Scientist: The starting design is a nanobody against a DUF192 domain-containing protein from an unclassified Sphingomonas.

Target: MRNVVTSFTSDSAEKVAGSSRIVSVRITGAGGDHVFQAELACTEAEQLRGLMFRTDLVPESAMLFAPYPPDGSEPRETSFWMKDTPSSLDILFVRADGTIAQIAENTVPFSKASIPSGEPVSAVLELCAGRVSELGISETDLVSWSAIGEYNRHA

Nanobody: QVQLQESGGGLVQAGGSLRLSCAASGSISSDNIRGWYRQAPGKQRELLASIDDDGDTEYADSVKDRFTISRDNAKNTVYLQINSLKPEDTAVYYCNSADFGDGRSGDIYWGQGTQVTVSS

Predicted complex (target, then binder):
Amino acid sequence: MRNVVTSFTSDSAEKVAGSSRIVSVRITGAGGDHVFQAELACTEAEQLRGLMFRTDLVPESAMLFAPYPPDGSEPRETSFWMKDTPSSLDILFVRADGTIAQIAENTVPFSKASIPSGEPVSAVLELCAGRVSELGISETDLVSWSAIGEYNRHA
Amino acid sequence: QVQLQESGGGLVQAGGSLRLSCAASGSISSDNIRGWYRQAPGKQRELLASIDDDGDTEYADSVKDRFTISRDNAKNTVYLQINSLKPEDTAVYYCNSADFGDGRSGDIYWGQGTQVTVSS
């Protein structure tokens, strides 16, 4: 029967091995609504890897690092870098309430320079470089996505 | 656990120079990445220079011909030599340390900042 709020041991339709899970990420603001089909990096291993070594990105590519930190602990300030990352990116650091703490645009491929979030964050969204400017995305915009597991239910 | 202390700021005339220092204490990894940033009132914090554990450096285009980052690993200290100072270089200067390991993200530690004021 059903019912009920289910056990988390039952799988939603999981993608086959070897492919990333895709989630819809929405950015809403004065510039309008923008939706990205983002690869999800939710485990520690996935988040450590991120977009390293990727040479197959297209302009619509995105990756969502959520939850951050991946072990479920309280949000904390983090830093990212572009080591081993061949594609220039726009990096959005997202607070627990979905607002944007900081945007680092046009990051330098392969750079070992530290890119700090500036404050505690609970997710990170990476887009191809130039997408933030092209779409008029700013730090006043709100980021949301489909709930994955937890109580992050949405209509 | 890791503490960073900047020093060497102050008031200087345009065209002058300062040497900023950032001493680290606590358990800091020898393979950390060190950086210098600045923040003027009402502006975002801006990366100026970084130096990795191998001594490789990166600079913002706006300062690459006037600023030099260096490190002394025996003293756990990084320096920023800032030359040919202009009034627009007036800001609080911060150092940081980050340890990424082999991943895309890492812990970051900040100093409290040191004020640099350039009079015209």
């Amino acid at each position: 029967m059903r019912n009920v709020v289910t056990s988390f041991t039952s799988d939603s339709a999981e993608k086959v091995a070897g492919s990333s899970r895709i989630v819809s990420v929405r950015i809403t603001g004065a510039g309008g609504d923008h939706v990205f089909q983002a690869e999800l990096a939710c485990t520690e291993a996935e988040q450590l890897r991120g977009l390293m070594f990727r040479t197959d990105l297209v302009p619509e590519s995105a990756m969502l690092f959520a939850p951050y930190p991946p072990d479920g602990s309280e949000p904390r300030e983090t830093s990212f870098w572009m080591k081993d990352t061949p594609s220039s990116l726009d990096i959005l650091f997202v607070r627990a309430d979905g607002t944007i703490a900081q945007i680092a645009e046009n990051t330098v491929p392969f750079s070992k320079a530290s890119i700090p979030s500036g404050e505690p964050v609970s997710a990170v969204l990476e887009l191809c470089a130039g997408r933030v400017s092209e779409l008029g995305i700013s730090e006043t915009d709100l980021v949301s996505w489909s709930a994955i597991g937890e109580y992050n239910r949405h209509a | 656990q890791v503490q960073l202390q900047e020093s060497g700021g102050g008031l200087v005339q345009a065209g002058g120079s300062l040497r900023l220092s950032c001493a680290a204490s606590g358990s800091i990894s020898s393979d950390n990445i060190r950086g210098w940033y600045r923040q003027a009132p009402g502006k975002q914090r801006e990366l100026l220079a970084s130096i990795d554990d191998d001594g490789d450096t990166e600079y913002a285009d706006s300062v690459k011909d006037r600023f030099t980052i260096s490190r002394d690993n025996a003293k756990n200290t990084v320096y920023l030599q800032i030359n040919s100072l202009k009034p627009e270089d007036t800001a609080v200067y911060y150092c940081n340390s980050a340890d990424f390991g082999d991943g895309r993200s890492g812990d970051i530690y900040w100093g409290q900042g040191t004020q640099v004021t350039v009079s015209s």

How does it sit?

Colleague: All structures and outcomes here are computed, and none is measured. With each chain numbered sequentially, CDR3 pairs its backbone with target S79 and W81. Its F100 rests against that loop, and its R104 forms a salt bridge with target E126. CDR1 touches target W81, CDR2 meets target S111 and K112, and the framework leans on target P116.

Scientist: What does G101D+R104N do to the nanobody?

Colleague: G101 grazes target W81 and K83, while R104 lies against target M52 and F80 and bonds to the L48 and W81 backbones. Predicted affinity falls. N104 keeps backbone bonds but loses the salt bridge, a plausible cause, though D101, without steady contacts, may contribute.

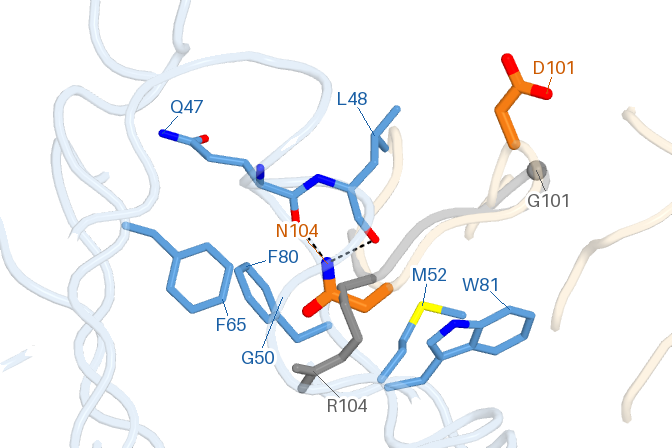
G101D+R104N near target L48, M52 and W81, with old side chains gray, new ones orange and target residues blue. Only one of the repeated predictions is pictured each time, with dashes for its possible hydrogen bonds; the description keeps to bonds found in a majority of the models.

Scientist: And D56E+S105L?

Colleague: D56 in CDR2 has no lasting contact, and S105 in CDR3 touches target F80. This variant comes out ahead in the prediction and becomes the parent. L105 reaches target Q47, L48, F65 and F80 while E56 stays free, so added hydrophobic burial is the likelier explanation.

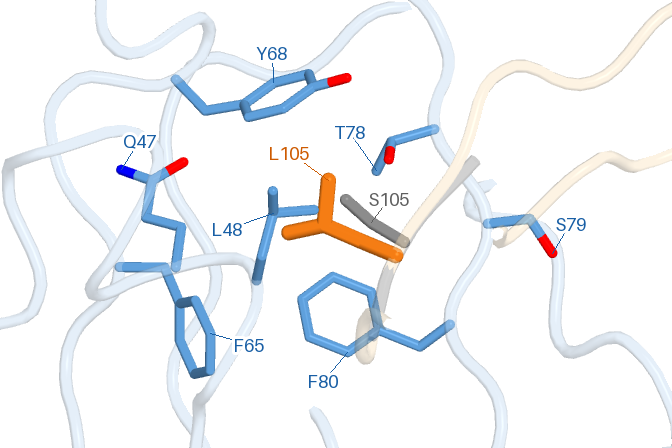
S105L with target Q47, L48, F65 and F80.

Scientist: What about R104N+G106D?

Colleague: R104 bridges to target E126, and G106 pairs with the backbone of target S79. Computed binding goes down sharply. No reliable placement emerges, so contacts cannot explain it; possibly aspartate fits poorly where glycine sat.

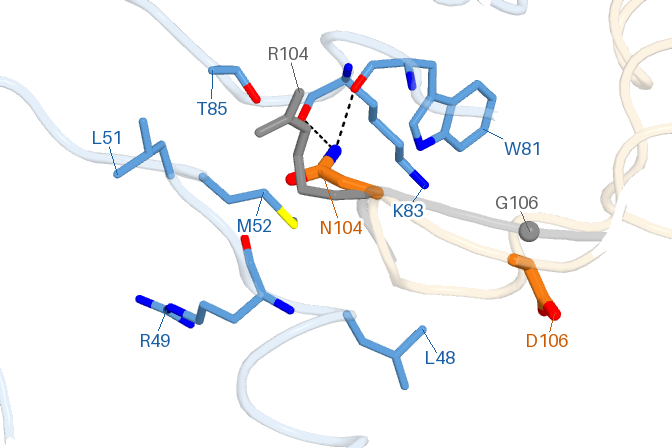
R104N+G106D with target L48, M52 and W81.

Scientist: D53E, in CDR2?

Colleague: D53 only brushes target K112. Predicted affinity rises, and the substitution is kept. E53 forms a salt bridge with that lysine, presumably because the extra methylene brings its charge within reach.

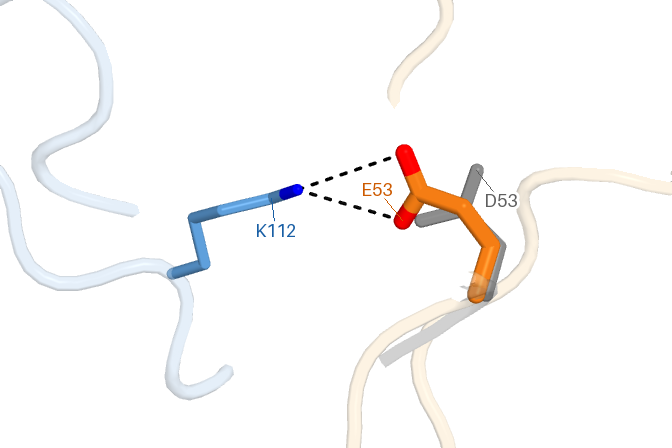
D53E beside target K112.

Scientist: How does R104Y fare?

Colleague: The arginine lies along target L48, M52 and F80 and pairs with E126. The variant is far less likely to bind, by the model. Tyrosine packs more widely and hydrogen-bonds to target E126, but loses the salt bridge and the bonds to target W81. Extra packing apparently cannot replace them.

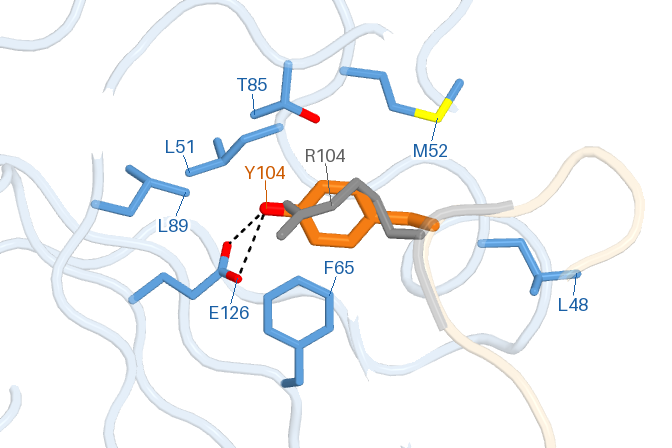
R104Y among target L48, M52, F65 and E126.

Scientist: And I33T, in CDR1?

Colleague: I33 rests on target W81. Computed binding is about level, so the parent stays. Threonine only skims target W81 and K112, and binder E53 loses its salt bridge, suggesting neither contact is essential.

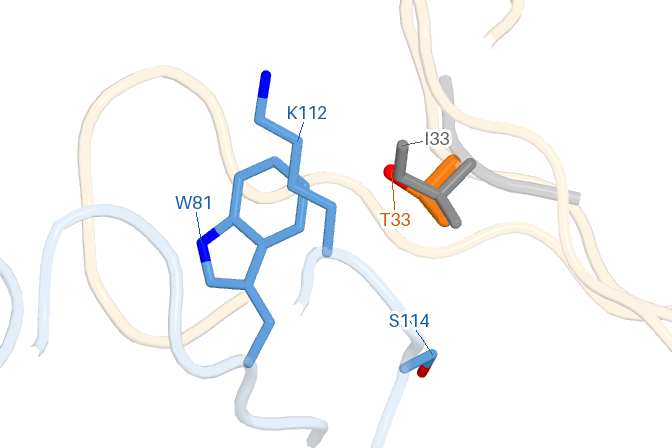
I33T near target W81 and K112.

Scientist: What about I33N+I108V?

Colleague: I33 touches target W81, and I108 in CDR3 covers target E77, T78, S79 and P116. Predicted affinity hardly moves, and neither is kept. N33 adds a hydrogen bond to the target K112 backbone, while V108 loses target P116 and binder E53 its bridge. Gains and losses may cancel.

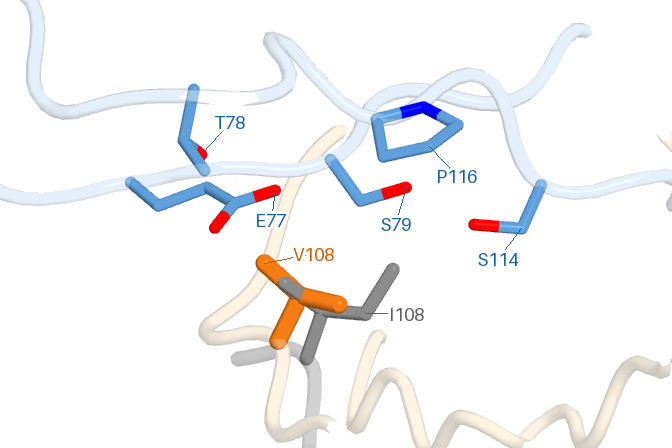
I108V with target E77, T78, S79 and P116.

Scientist: What happens with R104G?

Colleague: R104 contacts the target through both backbone and side chain. The substitution is computed to be strongly unfavorable. Glycine retains the backbone pairing with target L48 and W81, so the loss probably reflects the missing charge and packing, perhaps with added flexibility.

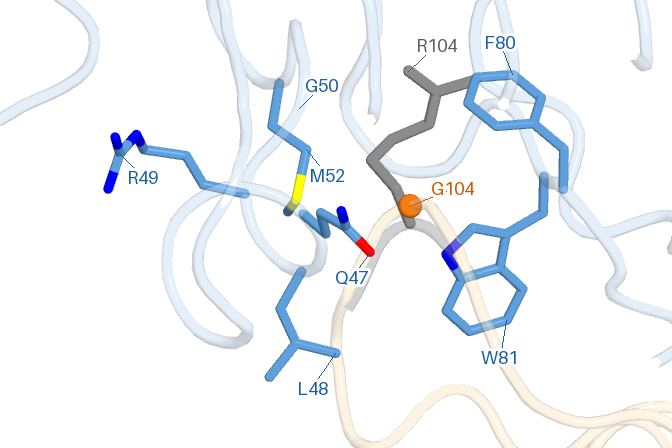
R104G near target L48, M52, F80 and W81.

Scientist: And F100I+R104Q?

Colleague: F100 spans target S79, F80, W81 and S114, and R104 reaches target E126. The pair comes out far behind in the prediction. I100 keeps only target S79 and W81; Q104 hydrogen-bonds to target L51 and T85 but is uncharged. Both substitutions could hurt.

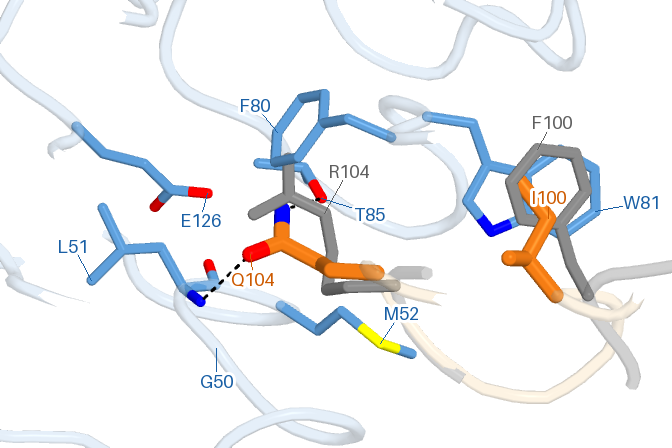
F100I+R104Q with target L51, F80, W81 and T85.

Scientist: F100A+D102E?

Colleague: F100 covers the target loop around W81, while D102, also in CDR3, grazes target M52. Predicted affinity falls steeply. Alanine touches only target W81 and E102 remains peripheral, which points to the missing ring without isolating it.

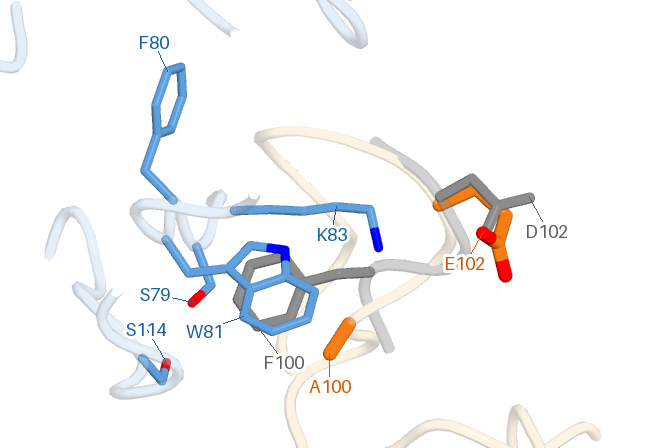
F100A+D102E near target S79, W81, K83 and S114.

Scientist: How about A98Y+D102E?

Colleague: A98 in CDR3 lightly touches target S114, as D102 does target M52. Computed binding goes down a long way. Y98 meets target S79, S114 and P116, but binder Y37 loses its hold on the latter two. The bulky ring may crowd out that framework contact.

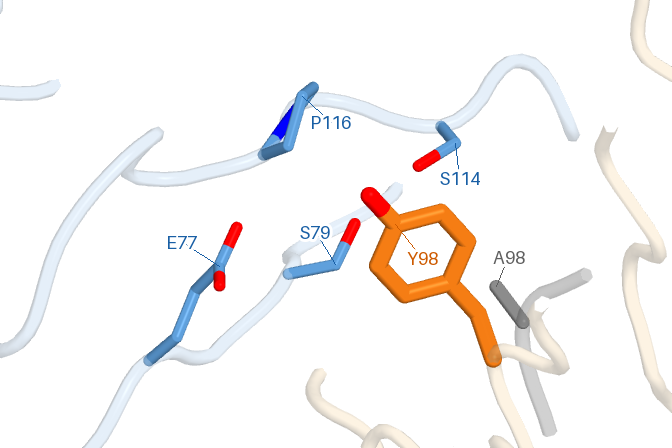
A98Y with target S79, S114 and P116.

Scientist: And I33A?

Colleague: I33 leans on target W81. The prediction is essentially unchanged, and the parent stands. Alanine still reaches the tryptophan, and binder D31 and D54 gain salt bridges to target K83 and K112, respectively. Isoleucine's bulk seems dispensable.

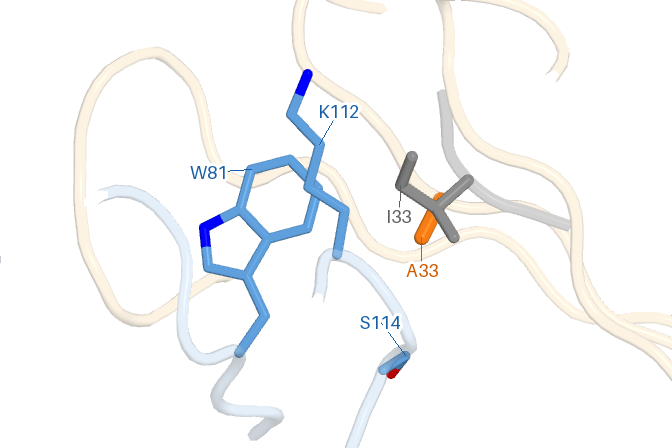
I33A beside target W81 and K112.

Scientist: What of F100S+R104I?

Colleague: Both old residues lie against target F80, with R104 also bridging to target E126. By the model, binding becomes much less likely. S100 retains only target W81, and I104 packs broadly but cannot form the bridge. Lost aromatic surface and charge probably both matter.

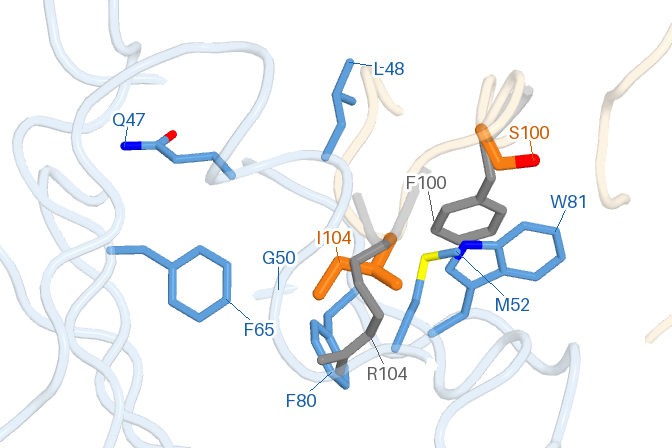
F100S+R104I among target M52, F65, F80 and W81.

Scientist: E58Q+L105A?

Colleague: E58 in CDR2 hydrogen-bonds to target S111 and the K112 backbone; L105 nestles among target Q47, L48, F65 and F80. Together the substitutions are computed to be highly unfavorable. Q58 has no stable contact, and A105 keeps only target F80. Two separate patches loosen, and either could be responsible.

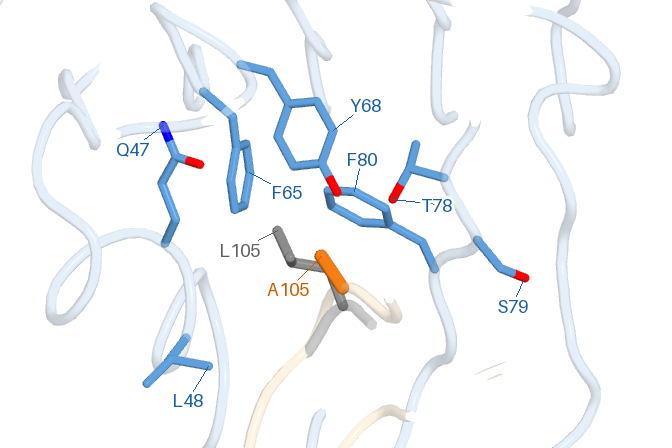
L105A with target Q47, L48, F65 and F80.

Scientist: And G101R+I108V?

Colleague: G101 skims target W81, and I108 stretches from target E77 to P116. The variant comes out behind in the prediction. R101 gains a salt bridge to target E44, but V108 loses target P116 and binder D52 its bridge to target K112. Since V108 was tolerated alongside N33, the arginine may be shifting the fit.

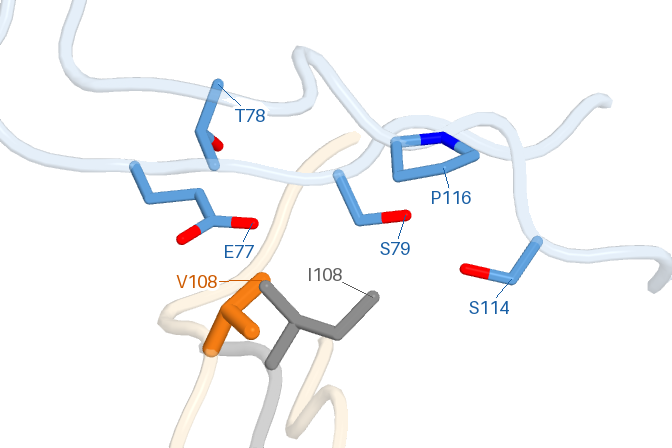
I108V near target E77, S79 and P116.

Scientist: What does D31I+I33N do?

Colleague: In CDR1, D31 has no persistent contact and I33 touches target W81. Computed binding goes up, and both substitutions enter the parent. N33 keeps that contact and bonds to the target K112 backbone, although binder E53 loses its bridge. The new bond may help, but it also appeared in a level variant, and I31 has no steady contact to explain the difference.

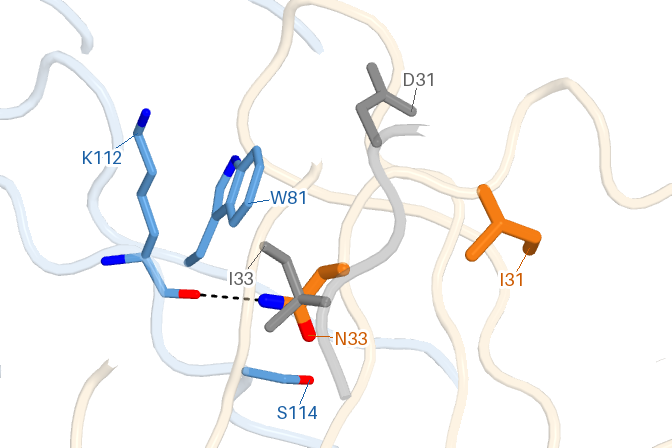
D31I+I33N with target W81, K112 and S114.

Scientist: How about F100P+R104T?

Colleague: F100 still spans target S79 to W81 and S114, and R104 now bonds to target T85 as well as E126. Predicted affinity falls markedly. Proline touches only target W81; threonine makes backbone bonds but reaches neither of the arginine's two partners. Both side chains seem too short.

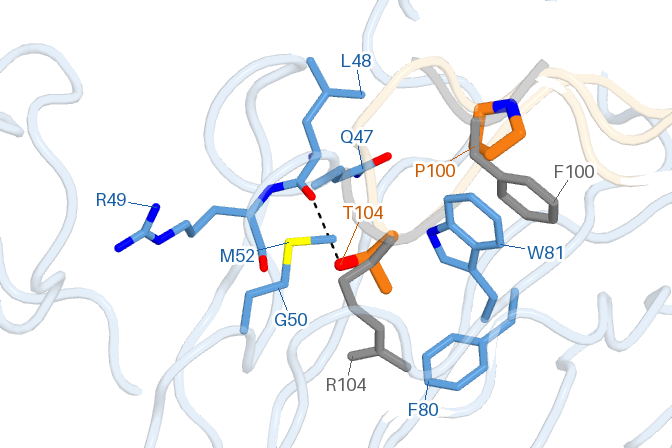
F100P+R104T near target L48, R49, F80 and W81.

Scientist: And N33K+D52L?

Colleague: N33 bonds to the backbone of target K112, and D52 in CDR2 pairs with its charge. This variant lands far behind in the prediction. K33 keeps the backbone bond and L52 touches target W81 and K112, but the salt bridge goes, as do the contacts of binder Y37. Adding a positive charge and removing a negative one beside a lysine is probably costly.

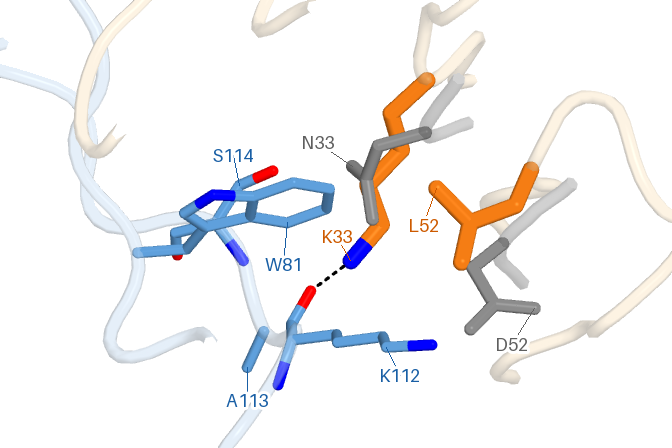
N33K+D52L beside target W81 and K112.

Scientist: Which design is best overall?

Colleague: The one carrying D31I+I33N+D53E+D56E+S105L. By the model, it is far more likely to bind than the start, and its interface is confidently predicted.

Its sequence: QVQLQESGGGLVQAGGSLRLSCAASGSISSINNRGWYRQAPGKQRELLASIDEDGETEYADSVKDRFTISRDNAKNTVYLQINSLKPEDTAVYYCNSADFGDGRLGDIYWGQGTQVTVSS

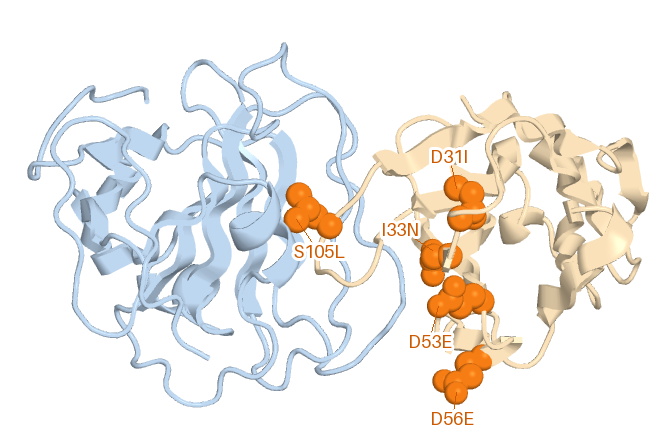
The final complex, with the target pale blue, the binder pale orange and side chains that differ from the start as orange spheres.

Scientist: So what does this target want from a binder?

Colleague: The predictions favor a CDR3 that pairs its backbone with target S79 and W81 and offers arginine at 104, long and positive enough to bridge to target E126. Every variant replacing it does worse. On the evidence of paired substitutions, they also favor phenylalanine at 100 over the target's W81 loop and leucine at 105 against target F65 and F80.

Facing target S111 and K112, they favor acidic residues at binder positions 52, 53 and 58, although the E53 bridge does not persist. Position 33 is permissive, with asparagine adding a hydrogen bond. The things to avoid are a neutral residue at 104 and, less certainly, smaller side chains at 100 or 105, bulk at 98, charge in place of glycine at 101 or 106, and positive charge beside target K112.